User: The target is a serine kinase from Alphaproteobacteria.

Target sequence: MSHPDDTAPADGELRRTATITNQRGLHARASAKFVKLVATFDAEISVRRGESVVSGESIMGLMMLAAGPGTTVELRAMGVQADAAMAALLDLINRKFDEE

Starting minibinder: MEISFAEKLQAYLDKHGLQKKVNEIFKDSKDDEELDALDEIMEFAKENPDKKEALDEVLKRFGGYFTPEQLEIIKSAIEIFIEVYLANQ

A model of the two together, with the target as the first chain:
Amino acid sequence: MSHPDDTAPADGELRRTATITNQRGLHARASAKFVKLVATFDAEISVRRGESVVSGESIMGLMMLAAGPGTTVELRAMGVQADAAMAALLDLINRKFDEE
Amino acid sequence: MEISFAEKLQAYLDKHGLQKKVNEIFKDSKDDEELDALDEIMEFAKENPDKKEALDEVLKRFGGYFTPEQLEIIKSAIEIFIEVYLANQ
Repeated sequence: MSHPDDTAPADGELRRTATITNQRGLHARASAKFVKLVATFDAEISVRRGESVVSGESIMGLMMLAAGPGTTVELRAMGVQADAAMAALLDLINRKFDEE
Repeated sequence: MEISFAEKLQAYLDKHGLQKKVNEIFKDSKDDEELDALDEIMEFAKENPDKKEALDEVLKRFGGYFTPEQLEIIKSAIEIFIEVYLANQ
């Protein structure tokens, strides 16, 4: 089952908090960049905001988190490349998705 | 257990095979107008969930950026978005 569990992390799952700082937040372009980057790793990625958890492979799901500037999200990564995926995704967020 | 709107939307899109199809339209797009269109279409749907008939007119506004097949995929995904949104109120 690939659905995330309620609140308990699976063994070997990484979780990191990140703050969204680009002006448009997780709008279509930022979400598309996120999904494109996720697709380069052999890892399962999900993103949580509050009680909502969505797949890091879903552009529309990411957009619906409505994570605007100043919003904190939790990245979750599992799989053989989870560490590399987490580092890359945090870097993308810290670069403001290469936008303002 | 209460499933969020975002989780419900994701599950419904997957059930209809639309999540991957929407991703294929947009994940590699370098056309700002295509990506802006998705933002505007989703904002219209959130602001006007009771106006499904107007969705066709909104999609026509952006029809030059997408093939007819892509427009059908986008329309189907937005109709599911509206259905889940209305059920979640």

Advisor: Every structure and effect here is predicted, with no input from binding measurements.

User: Would you expect Q19→F with F26→V to help this binder engage the target?

Advisor: No, the pair is predicted to hinder engagement greatly. Both sit in the binder's second helix. F19 lies against target E57 and S58 but cannot keep the glutamine's hydrogen bond to S58, while V26 touches target A32 and I59 more than phenylalanine does. The added packing may not repay lost polar contacts.

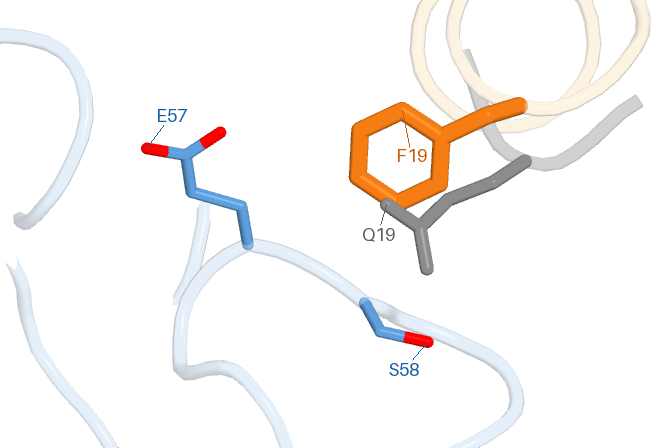
Q19→F beside target E57 and S58, with the old side chain gray, the new one orange and target residues blue. Dashes in these pictures mark polar contacts in a single prediction; the discussion ignores those that don't recur across predictions.

User: With K27→E and A77→P, is binding tightened or loosened?

Advisor: Loosened, by the look of the prediction. Binder position 27, in the second helix, trades target V35 for packing and a backbone hydrogen bond with K36. P77 nearly loses alanine's contact with target M60, and proline may strain the fifth helix.

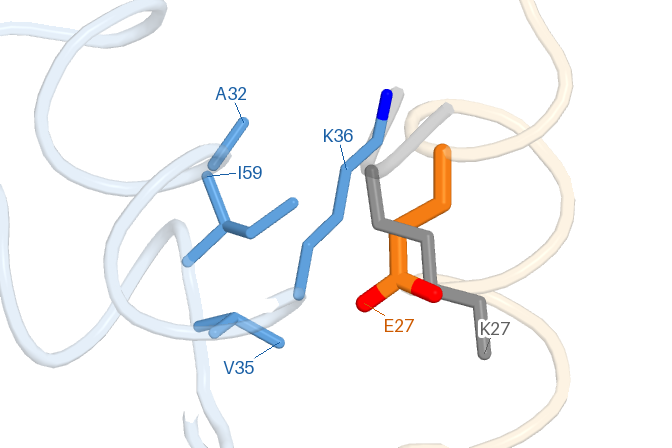
K27→E near target A32, V35, K36 and I59.

User: Can the variant with S4→T and Q10→E out-bind the running best?

Advisor: No, it ties in the model. The binder's loop residue T4 retains a hydroxyl and its hydrogen bond to target S52. In the first helix, E10 still bonds to the target's S55 backbone, so little changes.

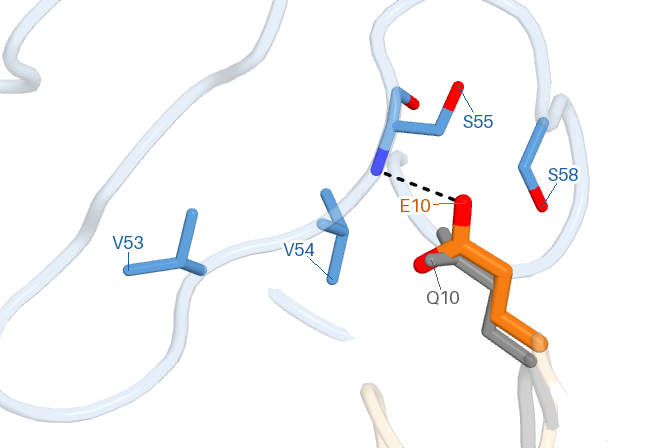
Q10→E near target V53, V54, S55 and S58.

User: Do Q10→Y, K27→W and L38→W bring about stronger binding?

Advisor: No, predicted binding weakens sharply. Binder Y10 loses the bond to the target's S55 backbone, W27 shifts from target V35 to K36 and A39, and W38, in the third helix, adds target M60 to A28 and M63. Three large rings may crowd the interface, though none is tested alone.

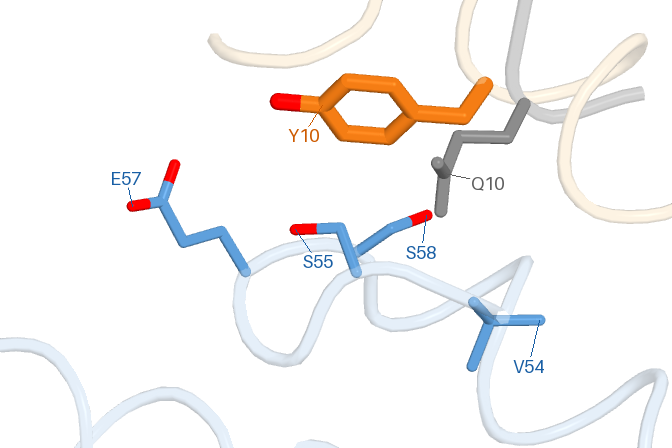
Q10→Y near target V54, S55, E57 and S58.

User: Is the binder worse after Q10→D, Q19→R and D28→A?

Advisor: No, it is expected to bind about the same. Binder D10 keeps the bond to target S55 and adds one to S58. R19 loses its own bond to S58, and loop residue A28 gives up the salt bridge to target K36. Gains and losses may cancel.

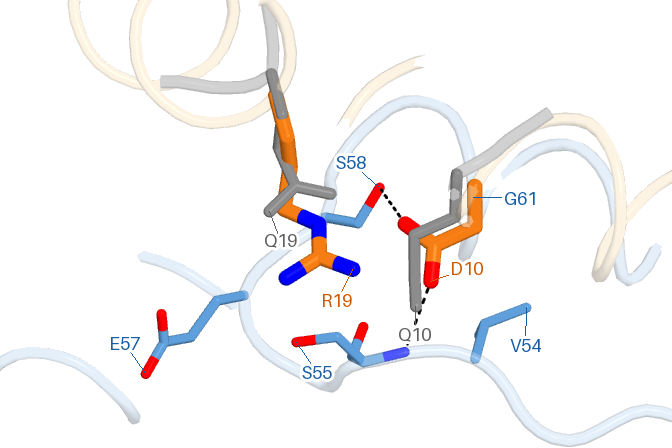
Q10→D and Q19→R near target V54, S55, E57 and S58.

User: Is it correct that the variant with Q10→R, D39→S and M42→T outperforms the running best?

Advisor: Incorrect; it is predicted to underperform badly. The model cannot place it reliably, so its contacts are unknown. In the running best's third helix, D39 forms a salt bridge with target R24 and bonds to H27 and the A28 backbone, while M42 rests on target M60, M63 and M64. Serine lacks the charge and threonine the reach, which plausibly matters.

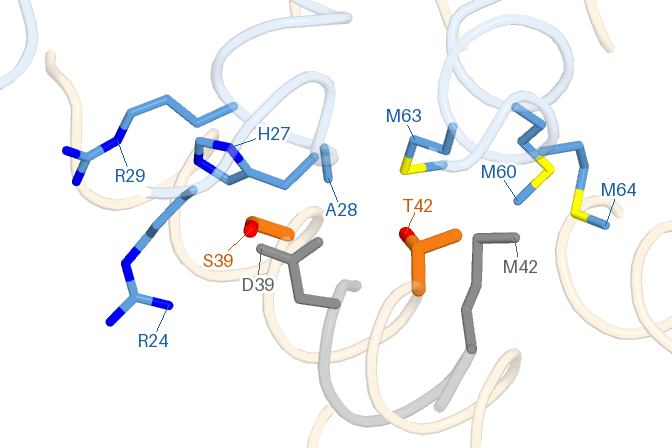
D39→S and M42→T near target R24, H27, A28, M60, M63 and M64.

User: Should S4→T with L38→I help engagement?

Advisor: No, the model has it hindering engagement severely. Binder T4 again holds target S52, but I38 loses leucine's hold on target A28 and M63. Since T4 appears in an earlier tie, suspicion falls on isoleucine, which branches closer to the backbone.

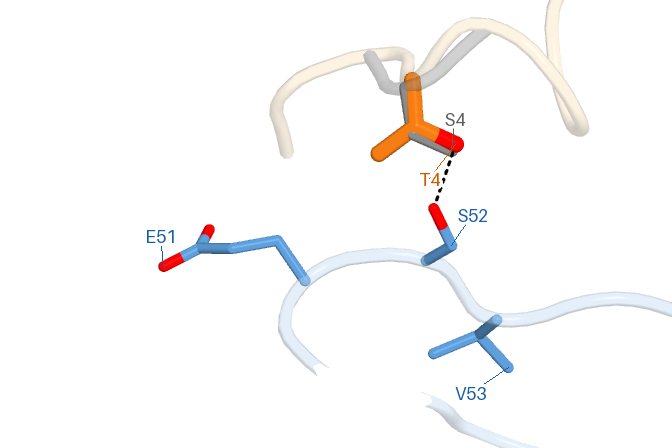
S4→T near target E51, S52 and V53.

User: Do A6→E and I78→V tighten or loosen binding?

Advisor: Seemingly neither, as modelled. In the binder's first helix, E6 grows from a grazing contact to pack against target S52, V54 and M64, but its hydrogen bond to S52 merely replaces that of binder S4. V78, in the fifth helix, loses only a faint touch on target M60.

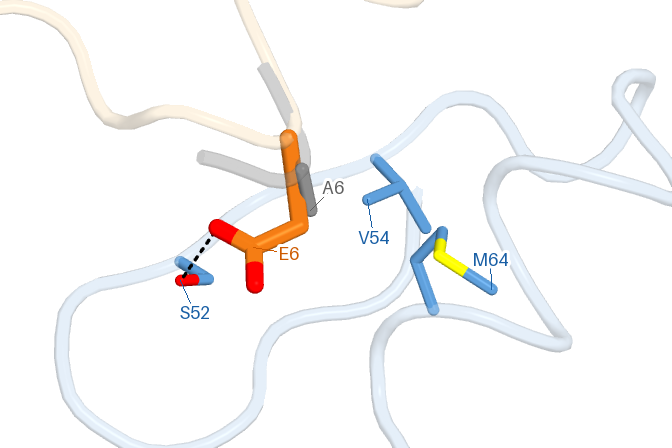
A6→E near target S52, V54 and M64.

User: Can E7→Y with L38→I out-bind the running best?

Advisor: No, it is predicted to fall far short. Binder Y7, in the first helix, leaves target V53, and I38 touches target A28 but misses M63. Both isoleucine variants lose M63, suggesting that leucine's shape suits this spot.

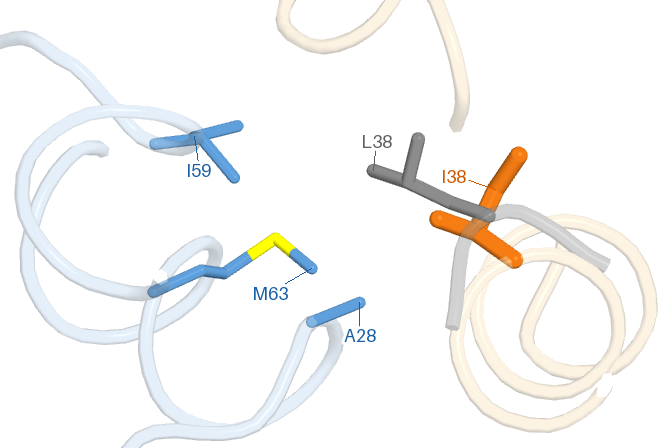
L38→I near target A28, I59 and M63.

User: Do F5→E and L9→M bring about stronger binding?

Advisor: Yes, stronger binding is predicted, and this becomes the running best. In the binder's first helix, E5 only brushes target M64, which phenylalanine packs against. M9 settles onto target M60 and M64, where leucine just skims M64. A flexible, nonpolar chain may suit these methionines, but either edit could be responsible.

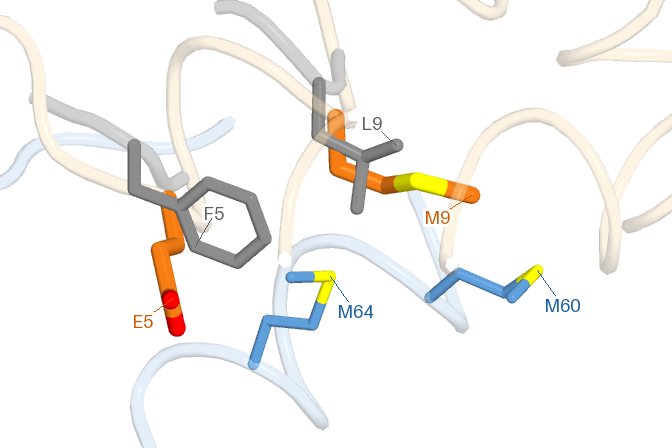
L9→M and F5→E near target M60 and M64.

User: Is the binder worse after M9→L, Q10→D and E34→Q?

Advisor: No, it is expected to bind better, and all three edits carry forward. The restored binder L9 now reaches target M60 and M64 too, so methionine seems unnecessary. D10 trades packing on target V54 and S55 for a hydrogen bond to S58, keeping the S55 backbone bond. Position 34, in the third helix, makes no lasting contact either way. The new bond may help, though it is not isolated.

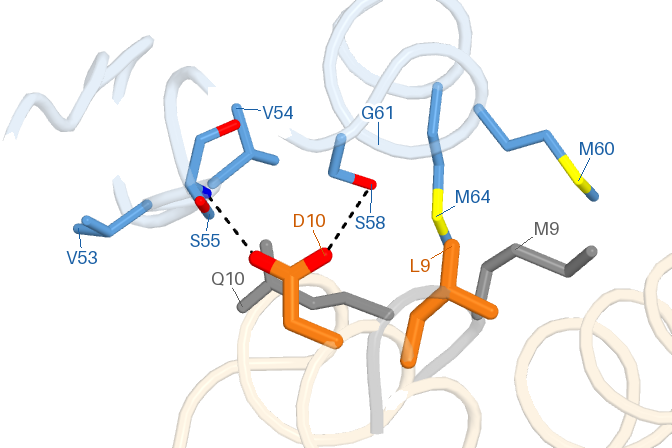
Q10→D and M9→L near target S55, S58, M60 and M64.

User: Is it correct that V22→F with D36→P outperforms the running best?

Advisor: Incorrect; it underperforms heavily in the prediction. Binder F22, in the second helix, adds target I59 to valine's M60 contact, while P36 loses a slight touch on target R24. The salt bridge from binder D28 to target K36 also disappears. A bulky ring or a proline in the third helix could disturb the fit.

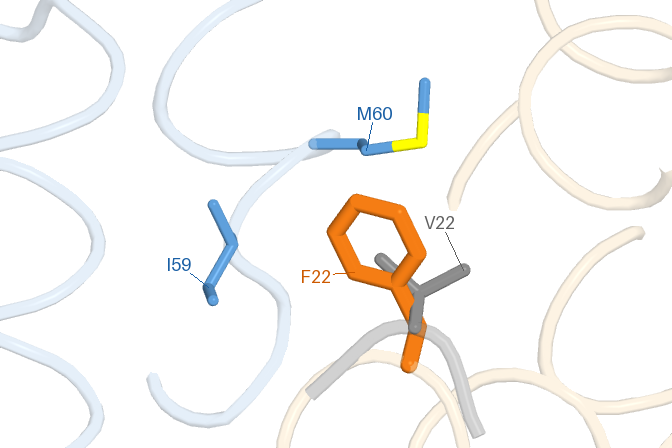
V22→F near target I59 and M60.

User: Would you expect A6→M with N23→Y to help?

Advisor: No, they should hinder binding greatly, going by the model. Binder M6 gains packing on target S52, M64 and L65. In the second helix, Y23 moves from target I59 to V35 and loses asparagine's bond to the E57 backbone. That small amide may be hard to replace.

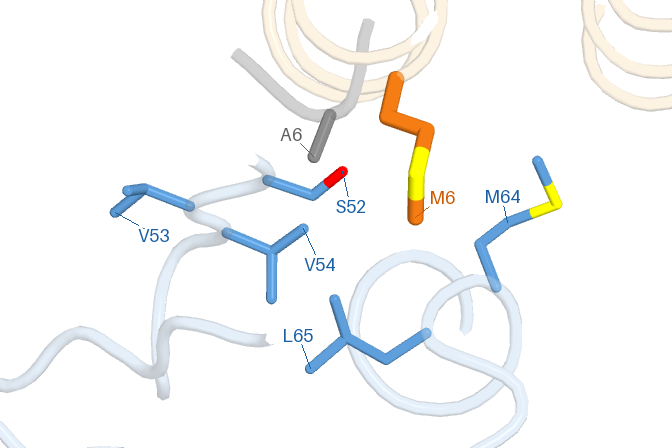
A6→M near target S52, V54, M64 and L65.

User: With A6→L and E7→L, is binding tightened or loosened?

Advisor: Loosened, the prediction suggests. Binder L6 skims target S52 instead of V54, and L7 largely loses glutamate's contact with target V53. Binder D10 also loses its bond to target S58. Neither leucine seems to find a hydrophobic seat.

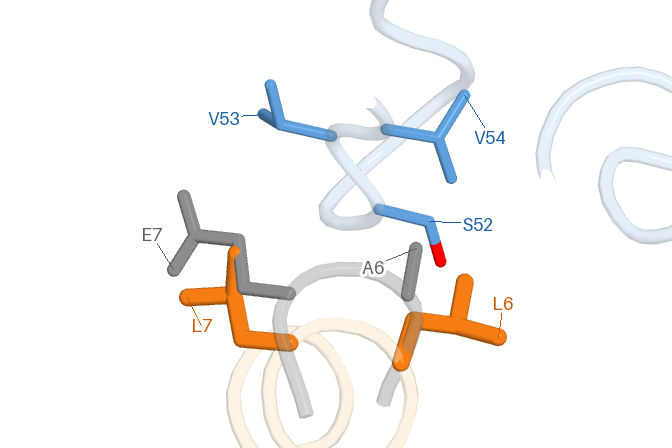
A6→L and E7→L near target S52, V53 and V54.

User: Can the variant with E5→K, N23→M and K27→P out-bind the running best?

Advisor: No, its computed binding falls far short. Binder K5 leaves target M64, and M23, like tyrosine, forfeits the target's E57 backbone for V35. P27 scarcely reaches target K36, whose salt bridge with binder D28 vanishes. Proline may distort the second helix, compounding the losses.

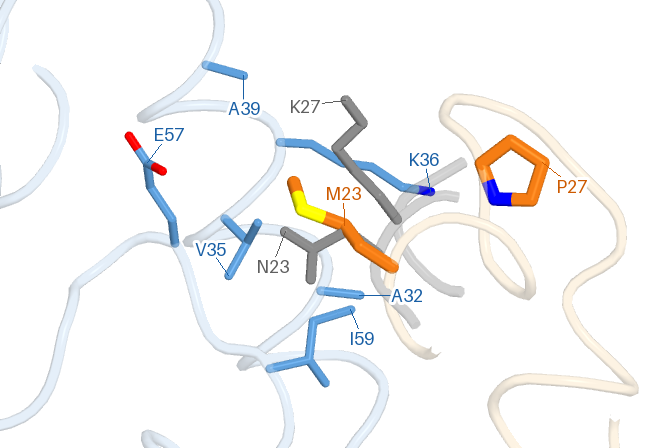
N23→M and K27→P near target V35, K36, E57 and I59.

User: Do F26→M and L35→W bring about stronger binding?

Advisor: No, modelled binding weakens greatly. Binder M26 firms up a faint contact with target I59, and W35, in the third helix, rests on target R29 as leucine does. Binder K27 loses target V35, but the contacts hardly explain so large a drop.

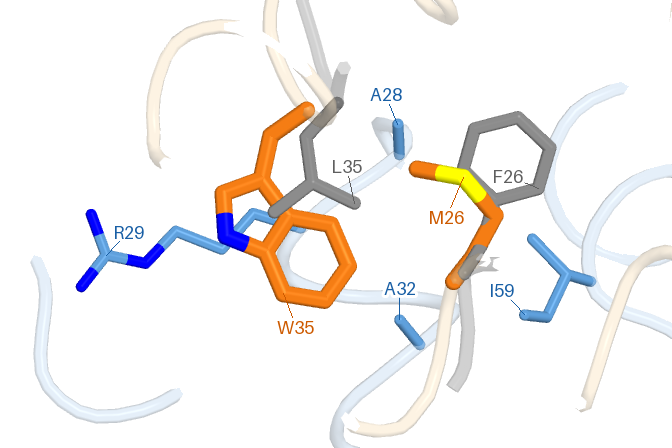
L35→W and F26→M near target A28, R29, A32 and I59.

User: Is the binder worse after A6→L and E7→Q?

Advisor: No, predicted binding is about the same. Binder L6 now nestles against target V54, M64 and L65, while Q7 only grazes V53, and binder E5 and L9 lose M64. This round differs from the double leucine only at position 7, suggesting a polar residue suits it better.

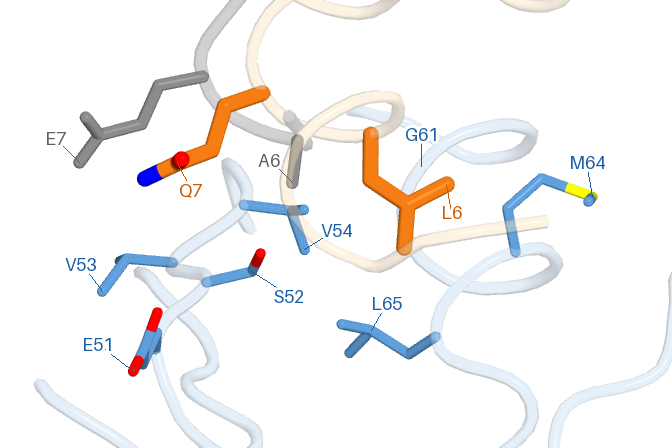
A6→L and E7→Q near target V53, V54, M64 and L65.

User: Is it correct that E7→Q with K27→Q outperforms the running best?

Advisor: Incorrect; it is predicted to underperform. Binder Q7 adds a bond to the target's V53 backbone, but Q27 only brushes target V35 and K36, where lysine packs. Since Q7 also appears in a tie, losing lysine's long chain is the likelier cause.

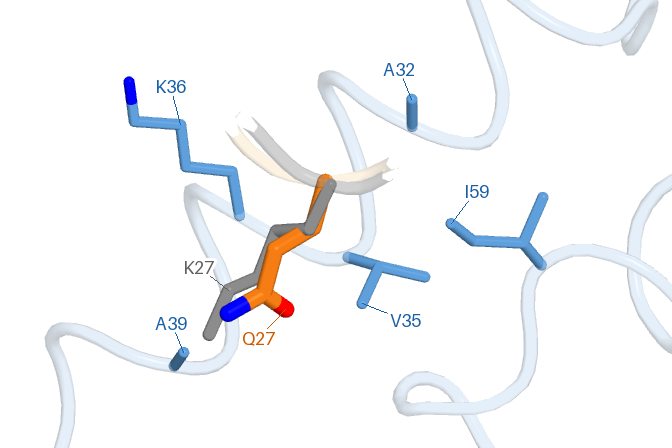
K27→Q near target A32, V35, K36 and I59.

User: Which design is best overall, and what does this target want?

Advisor: The best predicted binder carries F5→E, Q10→D and E34→Q: MEISEAEKLDAYLDKHGLQKKVNEIFKDSKDDEQLDALDEIMEFAKENPDKKEALDEVLKRFGGYFTPEQLEIIKSAIEIFIEVYLANQ

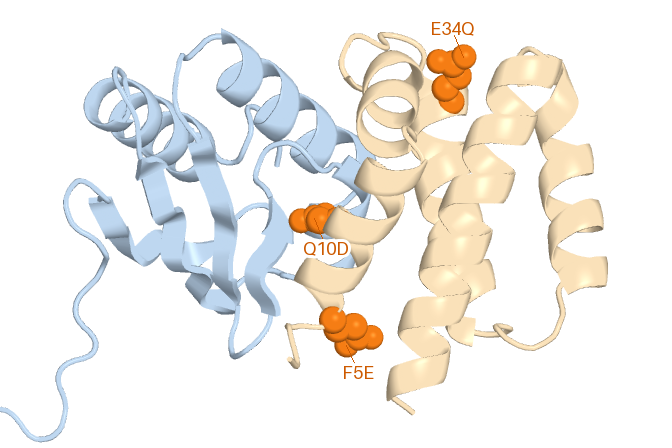
The final complex, with the target pale blue, the binder pale orange and changed side chains as orange spheres.

The predictions favor nonpolar cover for target M60, M63 and M64, supplied by binder L9, V22, L38, M42, A77 and F81, with position 5 tolerating glutamate. Around that patch, they favor polar side chains: binder D10, Q19 and N23 bonding to target S55, S58 and the E57 backbone. Binder D39, D32 and D28 pair acids with target R24, R29 and K36, and binder K27 lies along target V35 and K36.

Binder positions 4 and 6 look more forgiving. The predictions argue against helix prolines, isoleucine at 38, replacing N23 or K27, shrinking D39 and M42 together, and adding large aromatic rings at the interface, although every round combines edits, so individual blame remains an inference.